Designing a Minibinder for an Algal CoA-Binding Domain

A proline, its rigid ring set beside a glycine in a loop, marks this site on the target, a CoA-binding domain-containing protein from Chlorophyta. A 75-residue minibinder lays its second helix against it. Every structure and outcome here is computed, and none comes from measurement.

The target sequence, possibly one domain of the protein: MGRGEEMLDKRTWVVVGNHGRNPIVASLVDRLESNGKVVYRVNPYKKSDDFESIRDIPGARDIECLNLVVNPQVGMSVIEDAAMVGINNVFIQPGASNPDLIQLATSKGMEVHEGCVLVELKSKL

The starting binder: QEEEKKEKKKKKMKKSLEKLLKLLKKKKEGGEEEVDKALVQVTKDFNEAINKDDDDGGIFDPEMEELFKEIEKLL

Backbone model:
């Protein structure tokens, strides 16, 4: 089983992205939820009904995987927040990665996967 | 200059959406790998275009909304 498949077996996720504005983010949440995942939503770009930071989520310690859908500059602070609450797996979407981000996540002890949930997690129903 | 940058972003996003939709319509005839590549490209293009420190809701227009609606039906 590859690293991406192992992460996709995890149940509890947070999707960090521009929810409500970037429609790909909504598709990612729908794909995860349709596969039985519990999904929290974080939008660091604007004030909304979504959480602005992972640290604001009650029960953030139970989150197993971060699906990262922001530009790498914003992603750096998101990785710091994830590490702070103990999230150990990061699934980085296309356009959300650069070498500095991966190095930061690795230095925090996270398992890192670069991929696309819409490709790697098949639609159910 | 700023307006020209926005138009280039819109053209790139629209092109990747159009390619994805065309491939999704052909998916029943085979070509799952091409659909996967187009999904990756759409995801990349939207993340790069929308998630900058640019507070402009004008990147997403009615034509792209219609394309995305068609795509969602096929995803």
């Amino acid at each position: 089983m590859g690293r991406g498949e192992e992460m996709l077996d995890k149940r509890t996720w947070v999707v960090v992205g521009n929810h409500g504005r970037n429609p790909i983010v909504a598709s990612l949440v729908d794909r995860l939820e349709s596969n039985g995942k519990v999904v929290y939503r974080v939008n660091p770009y604007k004030k909304s009904d979504d959480f602005e930071s992972i640290r604001d989520i009650p029960g953030a310690r139970d989150i197993e995987c971060l699906n990262l859908v922001v530009n790498p500059q914003v992603g750096m602070s998101v990785i710091e927040d994830a590490a702070m609450v103990g999230i150990n797996n990061v699934f980085i979407q296309p356009g959300a990665s650069n070498p500095d981000l991966i190095q930061l996540a690795t230095s925090k002890g996270m398992e890192v996967h670069e991929g696309c949930v819409l490709v790697e997690l098949k639609s159910k129903l | 200059q700023e307006e020209e940058k926005k138009e280039k972003k819109k053209k790139k996003m629209k092109k990747s959406l159009e390619k994805l939709l065309k491939l999704l319509k052909k998916k029943k005839e085979g070509g799952e790998e091409e659909v996967d590549k187009a999904l990756v490209q759409v995801t990349k293009d939207f993340n790069e275009a929308i998630n900058k420190d640019d507070d402009d809701g004008g990147i997403f227009d009615p034509e792209m909304e219609e394309l995305f609606k068609e795509i969602e039906k096929l995803l």

Each variant is made from the best design so far, called the template, and compared with it. Mutations carry forward only when a variant becomes the template. Target residues are labelled as such, and all others belong to the binder.

Problem. Loop residue F60 rests on target P23. What does F to Y at position 60 do?

Solution. The mutation is predicted to be tolerated, and the template stays. Y60 rests on the same proline, so the added hydroxyl seems to contribute little.

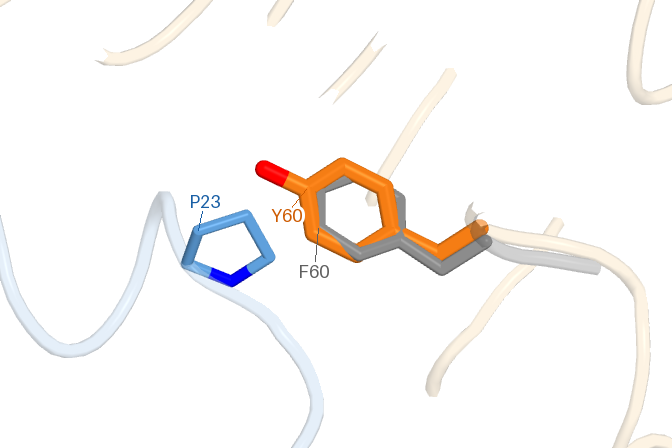
F to Y at position 60 beside target P23, with the old side chain gray, the new one orange and the target blue. Only one of the repeated predictions is pictured each time, with dashes for its possible hydrogen bonds; a bond that most other predictions lack is treated as absent in the text.

Problem. D55, in a loop, grazes target R21. Does reversing its charge, D to K at position 55, matter?

Solution. The reversal is computed to be neutral. K55 has no lasting target contact, and the old one was probably too faint to matter.

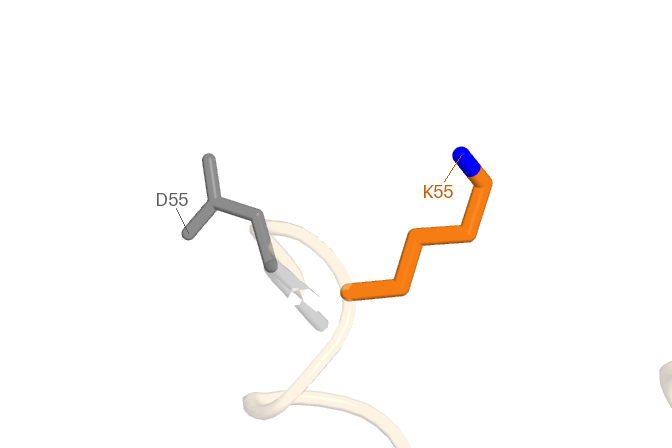
D to K at position 55, with the old binder laid onto the new pose.

Problem. In the second helix, F46 lies against target P23 and I24. How does F to I at position 46 fare?

Solution. It is predicted to be advantageous, and this variant becomes the template. I46 keeps target I24, while N47 trades its hold on target V70 for hydrogen bonds to target N22 and the backbone of target P94. A smaller side chain may let the helix settle differently.

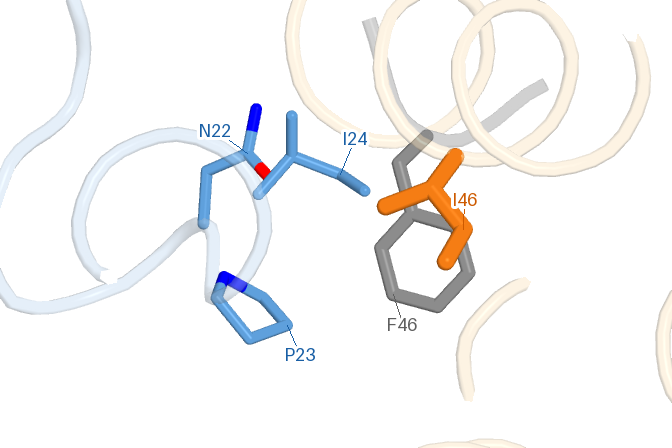
F to I at position 46, near target N22, P23 and I24.

Problem. In the third helix, F68 covers target P23 and I24, and E72 hydrogen-bonds to target S27. What follows from F to M at position 68 with E to L at position 72?

Solution. The pair is computed to be unfavorable. M68 keeps its neighbors, but L72 meets target P23 and cannot bond to the serine. N47 also loses its bond to target N22. These polar losses may explain the result.

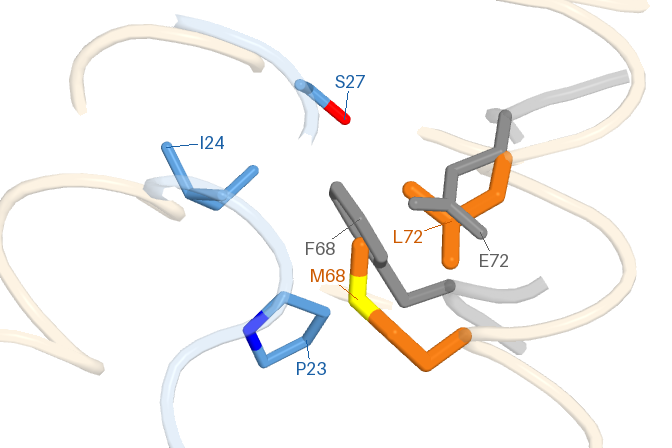
F to M at position 68 and E to L at position 72, with target P23, I24 and S27.

Problem. Loop residue N51 touches target Y45, V70 and N71 and forms hydrogen bonds with target V69 and N71. F68 still covers target P23 and I24. What about N to F at position 51 with F to W at position 68?

Solution. Together they are predicted to be helpful, and both enter the template. F51 lies against target V69, V70, N71 and A96. W68 keeps the old contacts, reaches target L118 and hydrogen-bonds to target S27. Both rings plausibly bury more nonpolar surface, though neither can be credited alone.

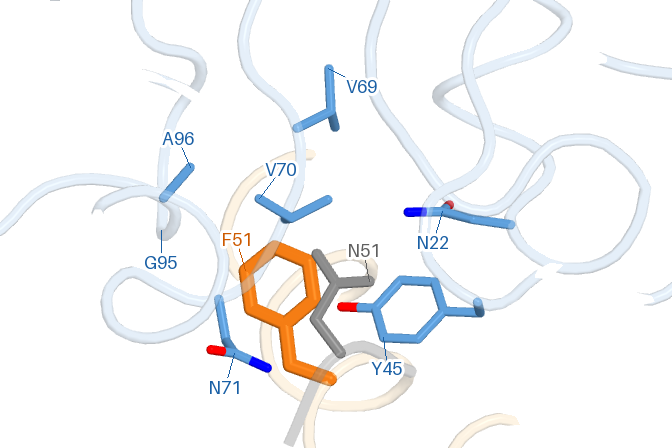
N to F at position 51, among target Y45, V69, V70, N71 and A96.

Problem. E72 bonds to target S27 but sits near the like charge of target D30. What does E to D at position 72 change?

Solution. Shortening the acid is predicted to be harmless, without displacing the template. D72 keeps both the bond and the acidic neighbor, which likely preserves the balance.

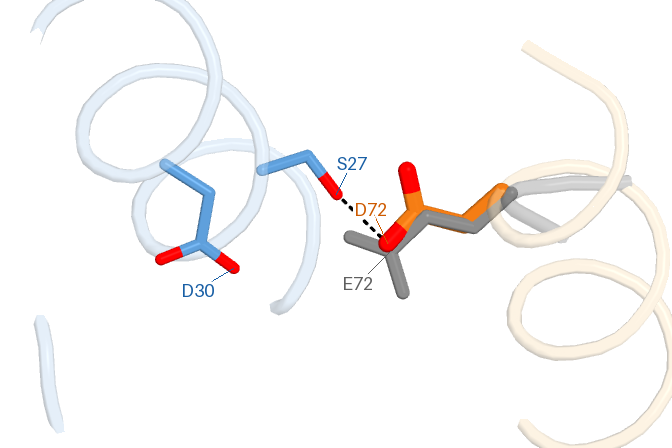
E to D at position 72, with target S27 and D30.

Problem. E48 leans from the second helix onto target G95. How does E to R at position 48 fare?

Solution. This variant is computed to be neutral. R48 only brushes the glycine, while F51 now reaches it, perhaps compensating.

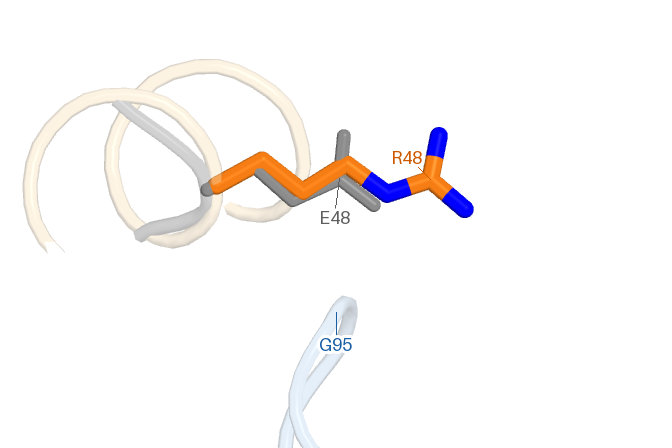
E to R at position 48, beside target G95.

Problem. V40 touches target P94, I50 touches target R21 and N22, and F51 covers the patch around target V70. What comes of V to T at position 40, I to T at position 50 and F to L at position 51?

Solution. The combination is predicted to be severely damaging. T40 retains the proline, but T50 only skims target N18 and N22, and L51 scarcely reaches target N71. Lost packing at 50 and 51 is the likely cost.

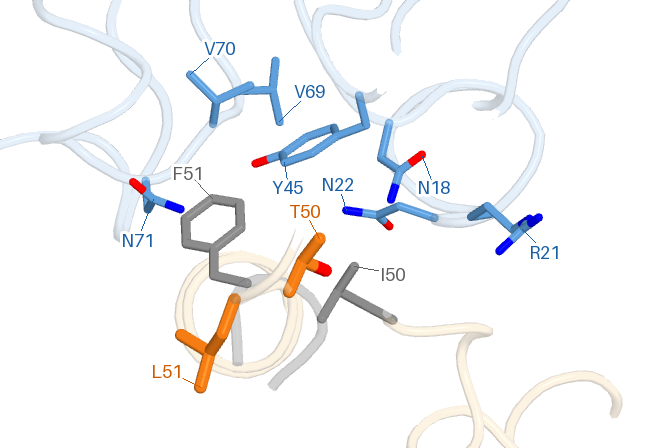
F to L at position 51 and I to T at position 50, with target N18, R21, N22, V70 and N71.

Problem. L39 sits on target L118 and V119, D53 forms a salt bridge with target R21, and E72 bonds to target S27. What happens with L to F at position 39, D to E at position 53 and E to K at position 72?

Solution. This set is computed to be strongly unfavorable. F39 keeps its partners, but E53 loses the bridge and K72 loses the hydrogen bond. A new bridge from D36 to target K122 apparently cannot make up for them.

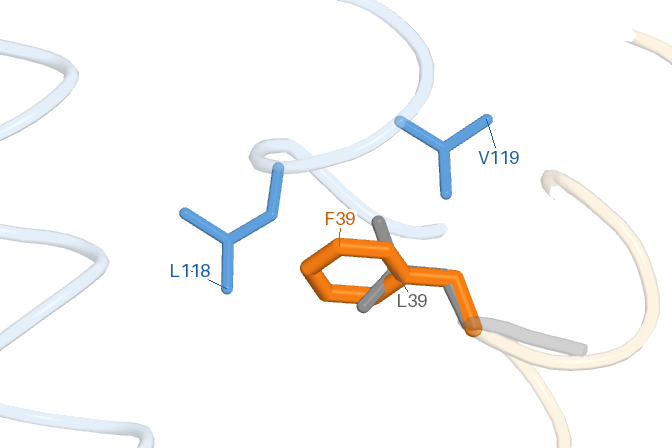
L to F at position 39, with target L118 and V119.

Problem. E32 has no stable target contact, K44 lies on target P94, and I50 meets target R21 and N22. How do E to I at position 32, K to E at position 44 and I to E at position 50 fare?

Solution. They are predicted to be very harmful. I32 stays free, E44 grazes target G95, and E50 hydrogen-bonds to target N18 and Y45. The binder shifts and L39 leaves target L118 and V119, suggesting that the new bonds do not repay the lost nonpolar contact.

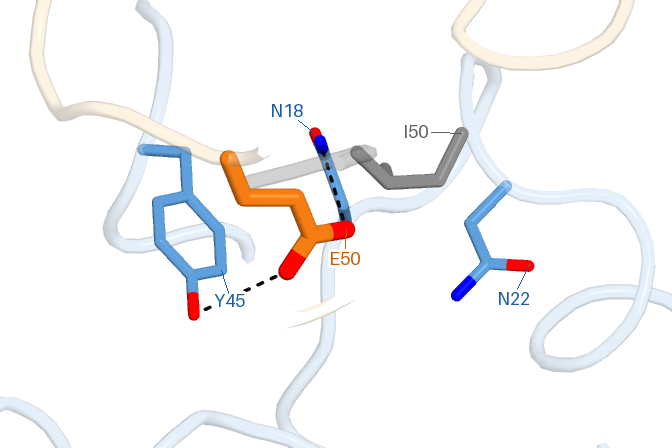
I to E at position 50 near target N18, N22 and Y45, with the old binder laid onto the new pose.

Problem. T43 touches target I24, and I46 now touches target P23 and I24. What do T to V at position 43 and I to L at position 46 bring?

Solution. The variant is predicted to be damaging. V43 moves to target P94 and C116, and L46 keeps only target I24. Side-chain shape may matter here more than simply being nonpolar.

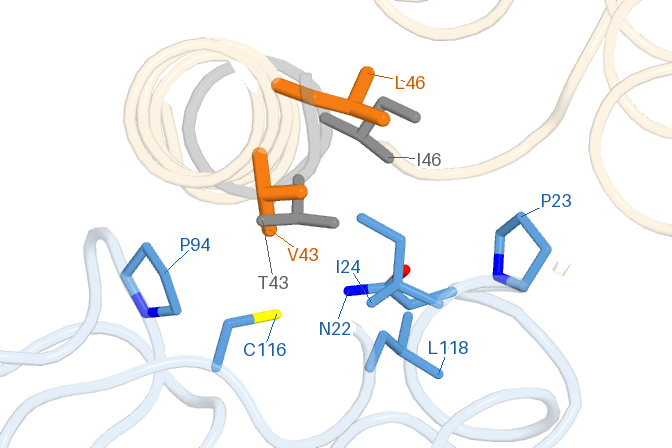
T to V at position 43 and I to L at position 46, with target P23, I24, P94 and C116.

Problem. L39 contacts target L118 and V119, while D53 pairs with target R21. What about L to I at position 39 with D to L at position 53?

Solution. The result is computed to be unfavorable. I39 hardly reaches target V119, L53 has no steady partner, and the binder shifts. Either poorer packing or the missing salt bridge could be responsible.

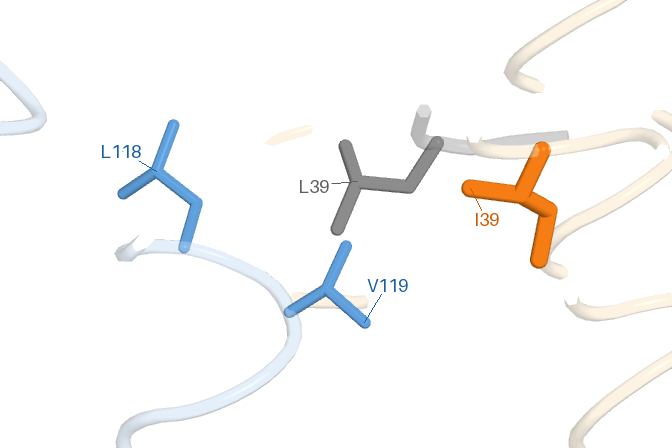
L to I at position 39, with target L118 and V119.

Problem. I50 meets target R21 and N22, D55 has no steady contact, and the terminal L75 skims target R31, L118 and S123. What follows from I to F at position 50, D to G at position 55 and L to I at position 75?

Solution. These mutations are computed to be favorable and form the new template. F50 spans target R21, N22 and P23, and the backbones of F50 and K52 hydrogen-bond to target N18. G55 grazes target R21. I75 rests on target L118, its backbone bonding to target R31. Broader packing and a more pliable loop may both contribute.

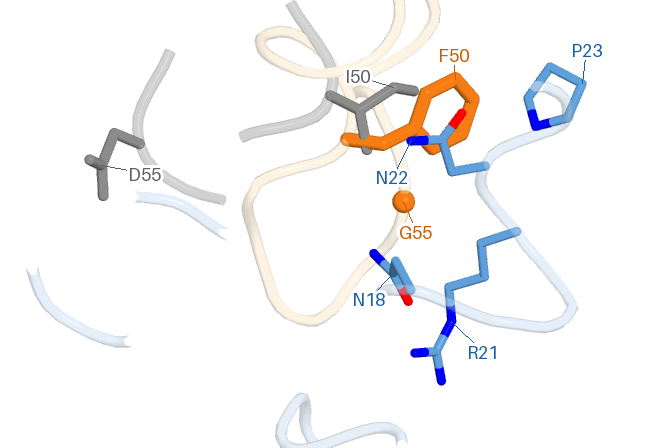
I to F at position 50 and D to G at position 55, with target N18, R21, N22 and P23.

Problem. T43 touches target I24, and F51 covers target V69, V70, N71, G95 and A96. How do T to V at position 43 and F to I at position 51 fare?

Solution. The pair is predicted to be harmful. V43 keeps its contact and adds target C116, but I51 reaches only target V70 and N71. Isoleucine probably cannot span both target loops as the ring does.

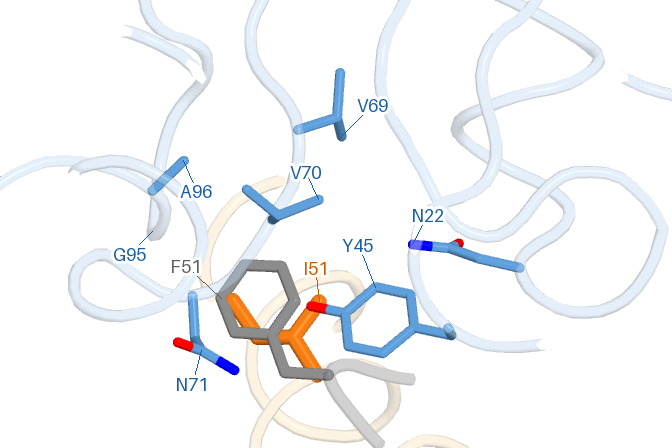
F to I at position 51, among target V69, V70, N71, G95 and A96.

Problem. N47 hydrogen-bonds to target N22 and the backbone of target P94, while F51 spans those two loops. What comes of N to D at position 47 with F to H at position 51?

Solution. This change is predicted to be damaging. D47 keeps the bond to target N22 but loses the other, plausibly because aspartate lacks an amide donor. H51 makes hydrogen bonds with target V69 and N71 but gives up target G95 and A96.

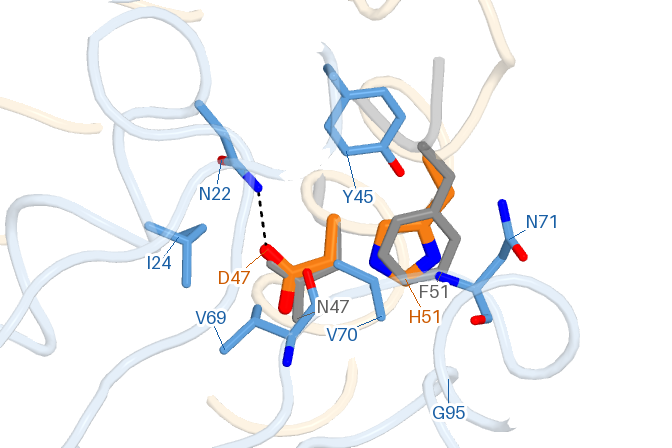
F to H at position 51 and N to D at position 47, with target N22, V69, V70 and N71.

Problem. F51 covers the same patch, and I75 engages target R31 and L118. What do F to Y at position 51 and I to L at position 75 do?

Solution. They are computed to be unfavorable. Y51 keeps the packing and adds hydrogen bonds, so its contacts do not explain the result. L75 only skims target R31 and S123, and that looser end may be the cost.

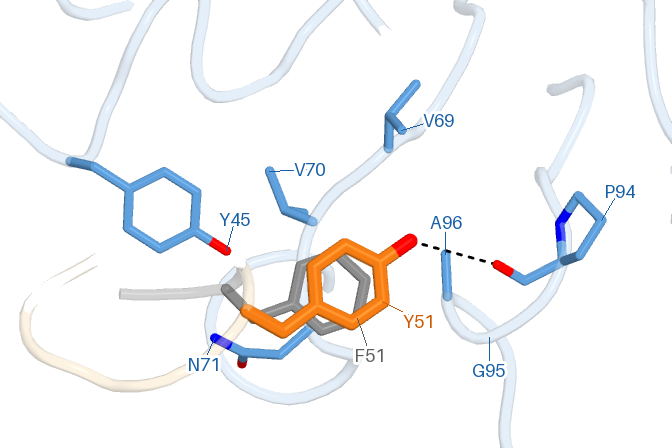
F to Y at position 51, among target V69, V70, N71, P94, G95 and A96.

Problem. N47 bonds to target N22 and P94, the K52 backbone bonds to target N18, and F60 rests on target P23. What about N to Q at position 47, K to E at position 52 and F to S at position 60?

Solution. The variant is predicted to be highly damaging. Q47 keeps target N22 but loses the bond to the proline backbone, and neither E52 nor S60 holds the target. The losses probably add up.

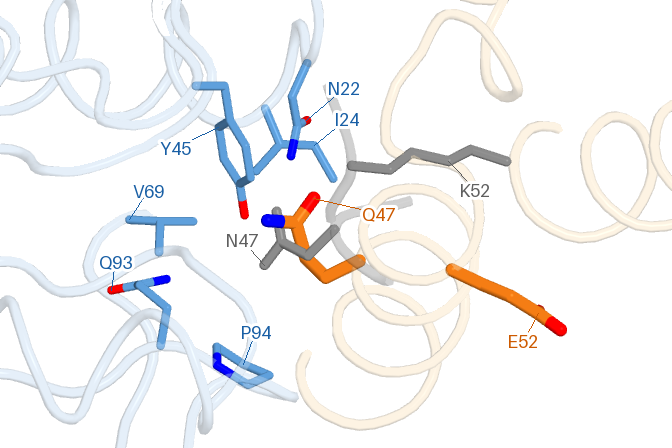
N to Q at position 47 and K to E at position 52, with target N22, I24 and P94.

Problem. Loop residue K28 makes no lasting target contact. Does K to G at position 28 matter?

Solution. It is predicted to be tolerated, and the template is unchanged. G28 is likewise unengaged, which probably explains the result, although I75 slips off target L118.

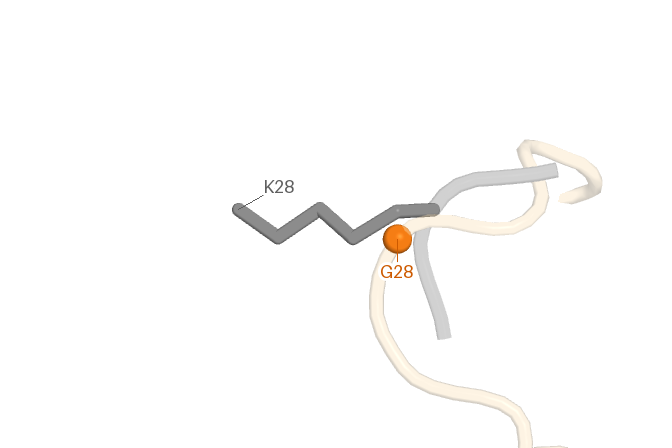
K to G at position 28.

Problem. L39 sits on target L118 and V119, and I75 engages target R31 and L118. How do L to A at position 39 and I to H at position 75 fare?

Solution. Together they are predicted to be harmful. Both new residues make only glancing contact, and W68 loses target S27 and L118. Uncovering the nonpolar patch around that leucine is a likely cause.

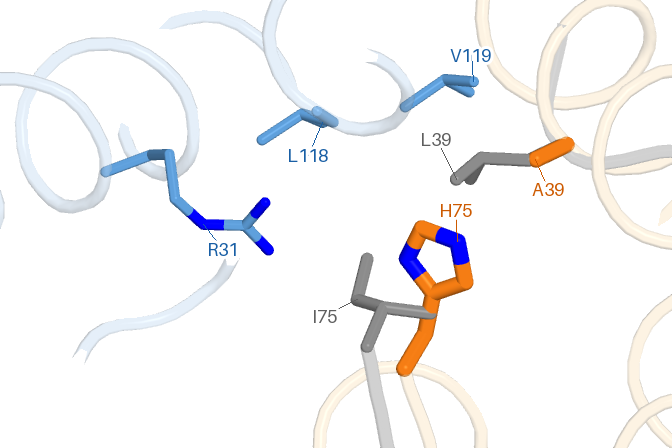
I to H at position 75 and L to A at position 39, with target R31, L118 and V119.

The best design carries I46, F50, F51, G55, W68 and I75. It is computed to be far more favorable than the start, and its interface is predicted with confidence.

Its sequence: QEEEKKEKKKKKMKKSLEKLLKLLKKKKEGGEEEVDKALVQVTKDINEAFFKDDGDGGIFDPEMEELWKEIEKLI

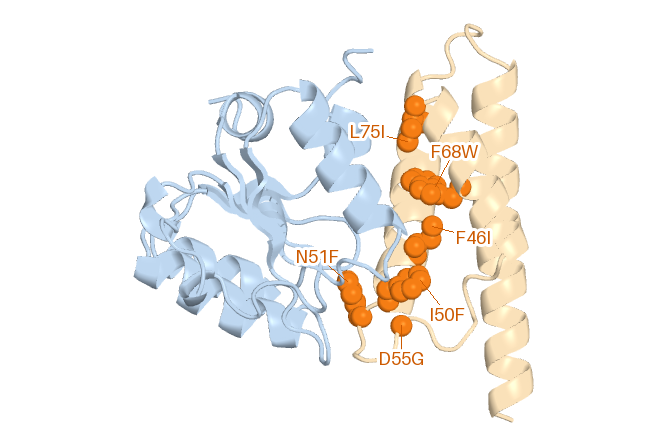
The final complex, with the target pale blue, the binder pale orange and side chains that differ from the start as orange spheres.

The predictions favor a binder that spreads aromatic rings over this site: phenylalanine at 50 against target R21 to P23, phenylalanine at 51 between the loops bearing target V70 and G95, and tryptophan at 68 reaching target I24, S27 and L118. At 46 they prefer the smaller isoleucine, the only gain traced to a single mutation. They also favor L39 and I75 around target L118, T43 against target I24, an asparagine at 47 linking target N22 and P94, and an acid at 72 bonding to target S27. D53 stays too, though in the best design it meets target K46.

Positions 28, 48 and 55 appear permissive, and 60 accepts either phenylalanine or tyrosine. Judging from combined mutations, the predictions argue against polar residues at 50, replacing the phenylalanine at 51, shrinking 39, and giving up the polar contacts at 47, 53 or 72.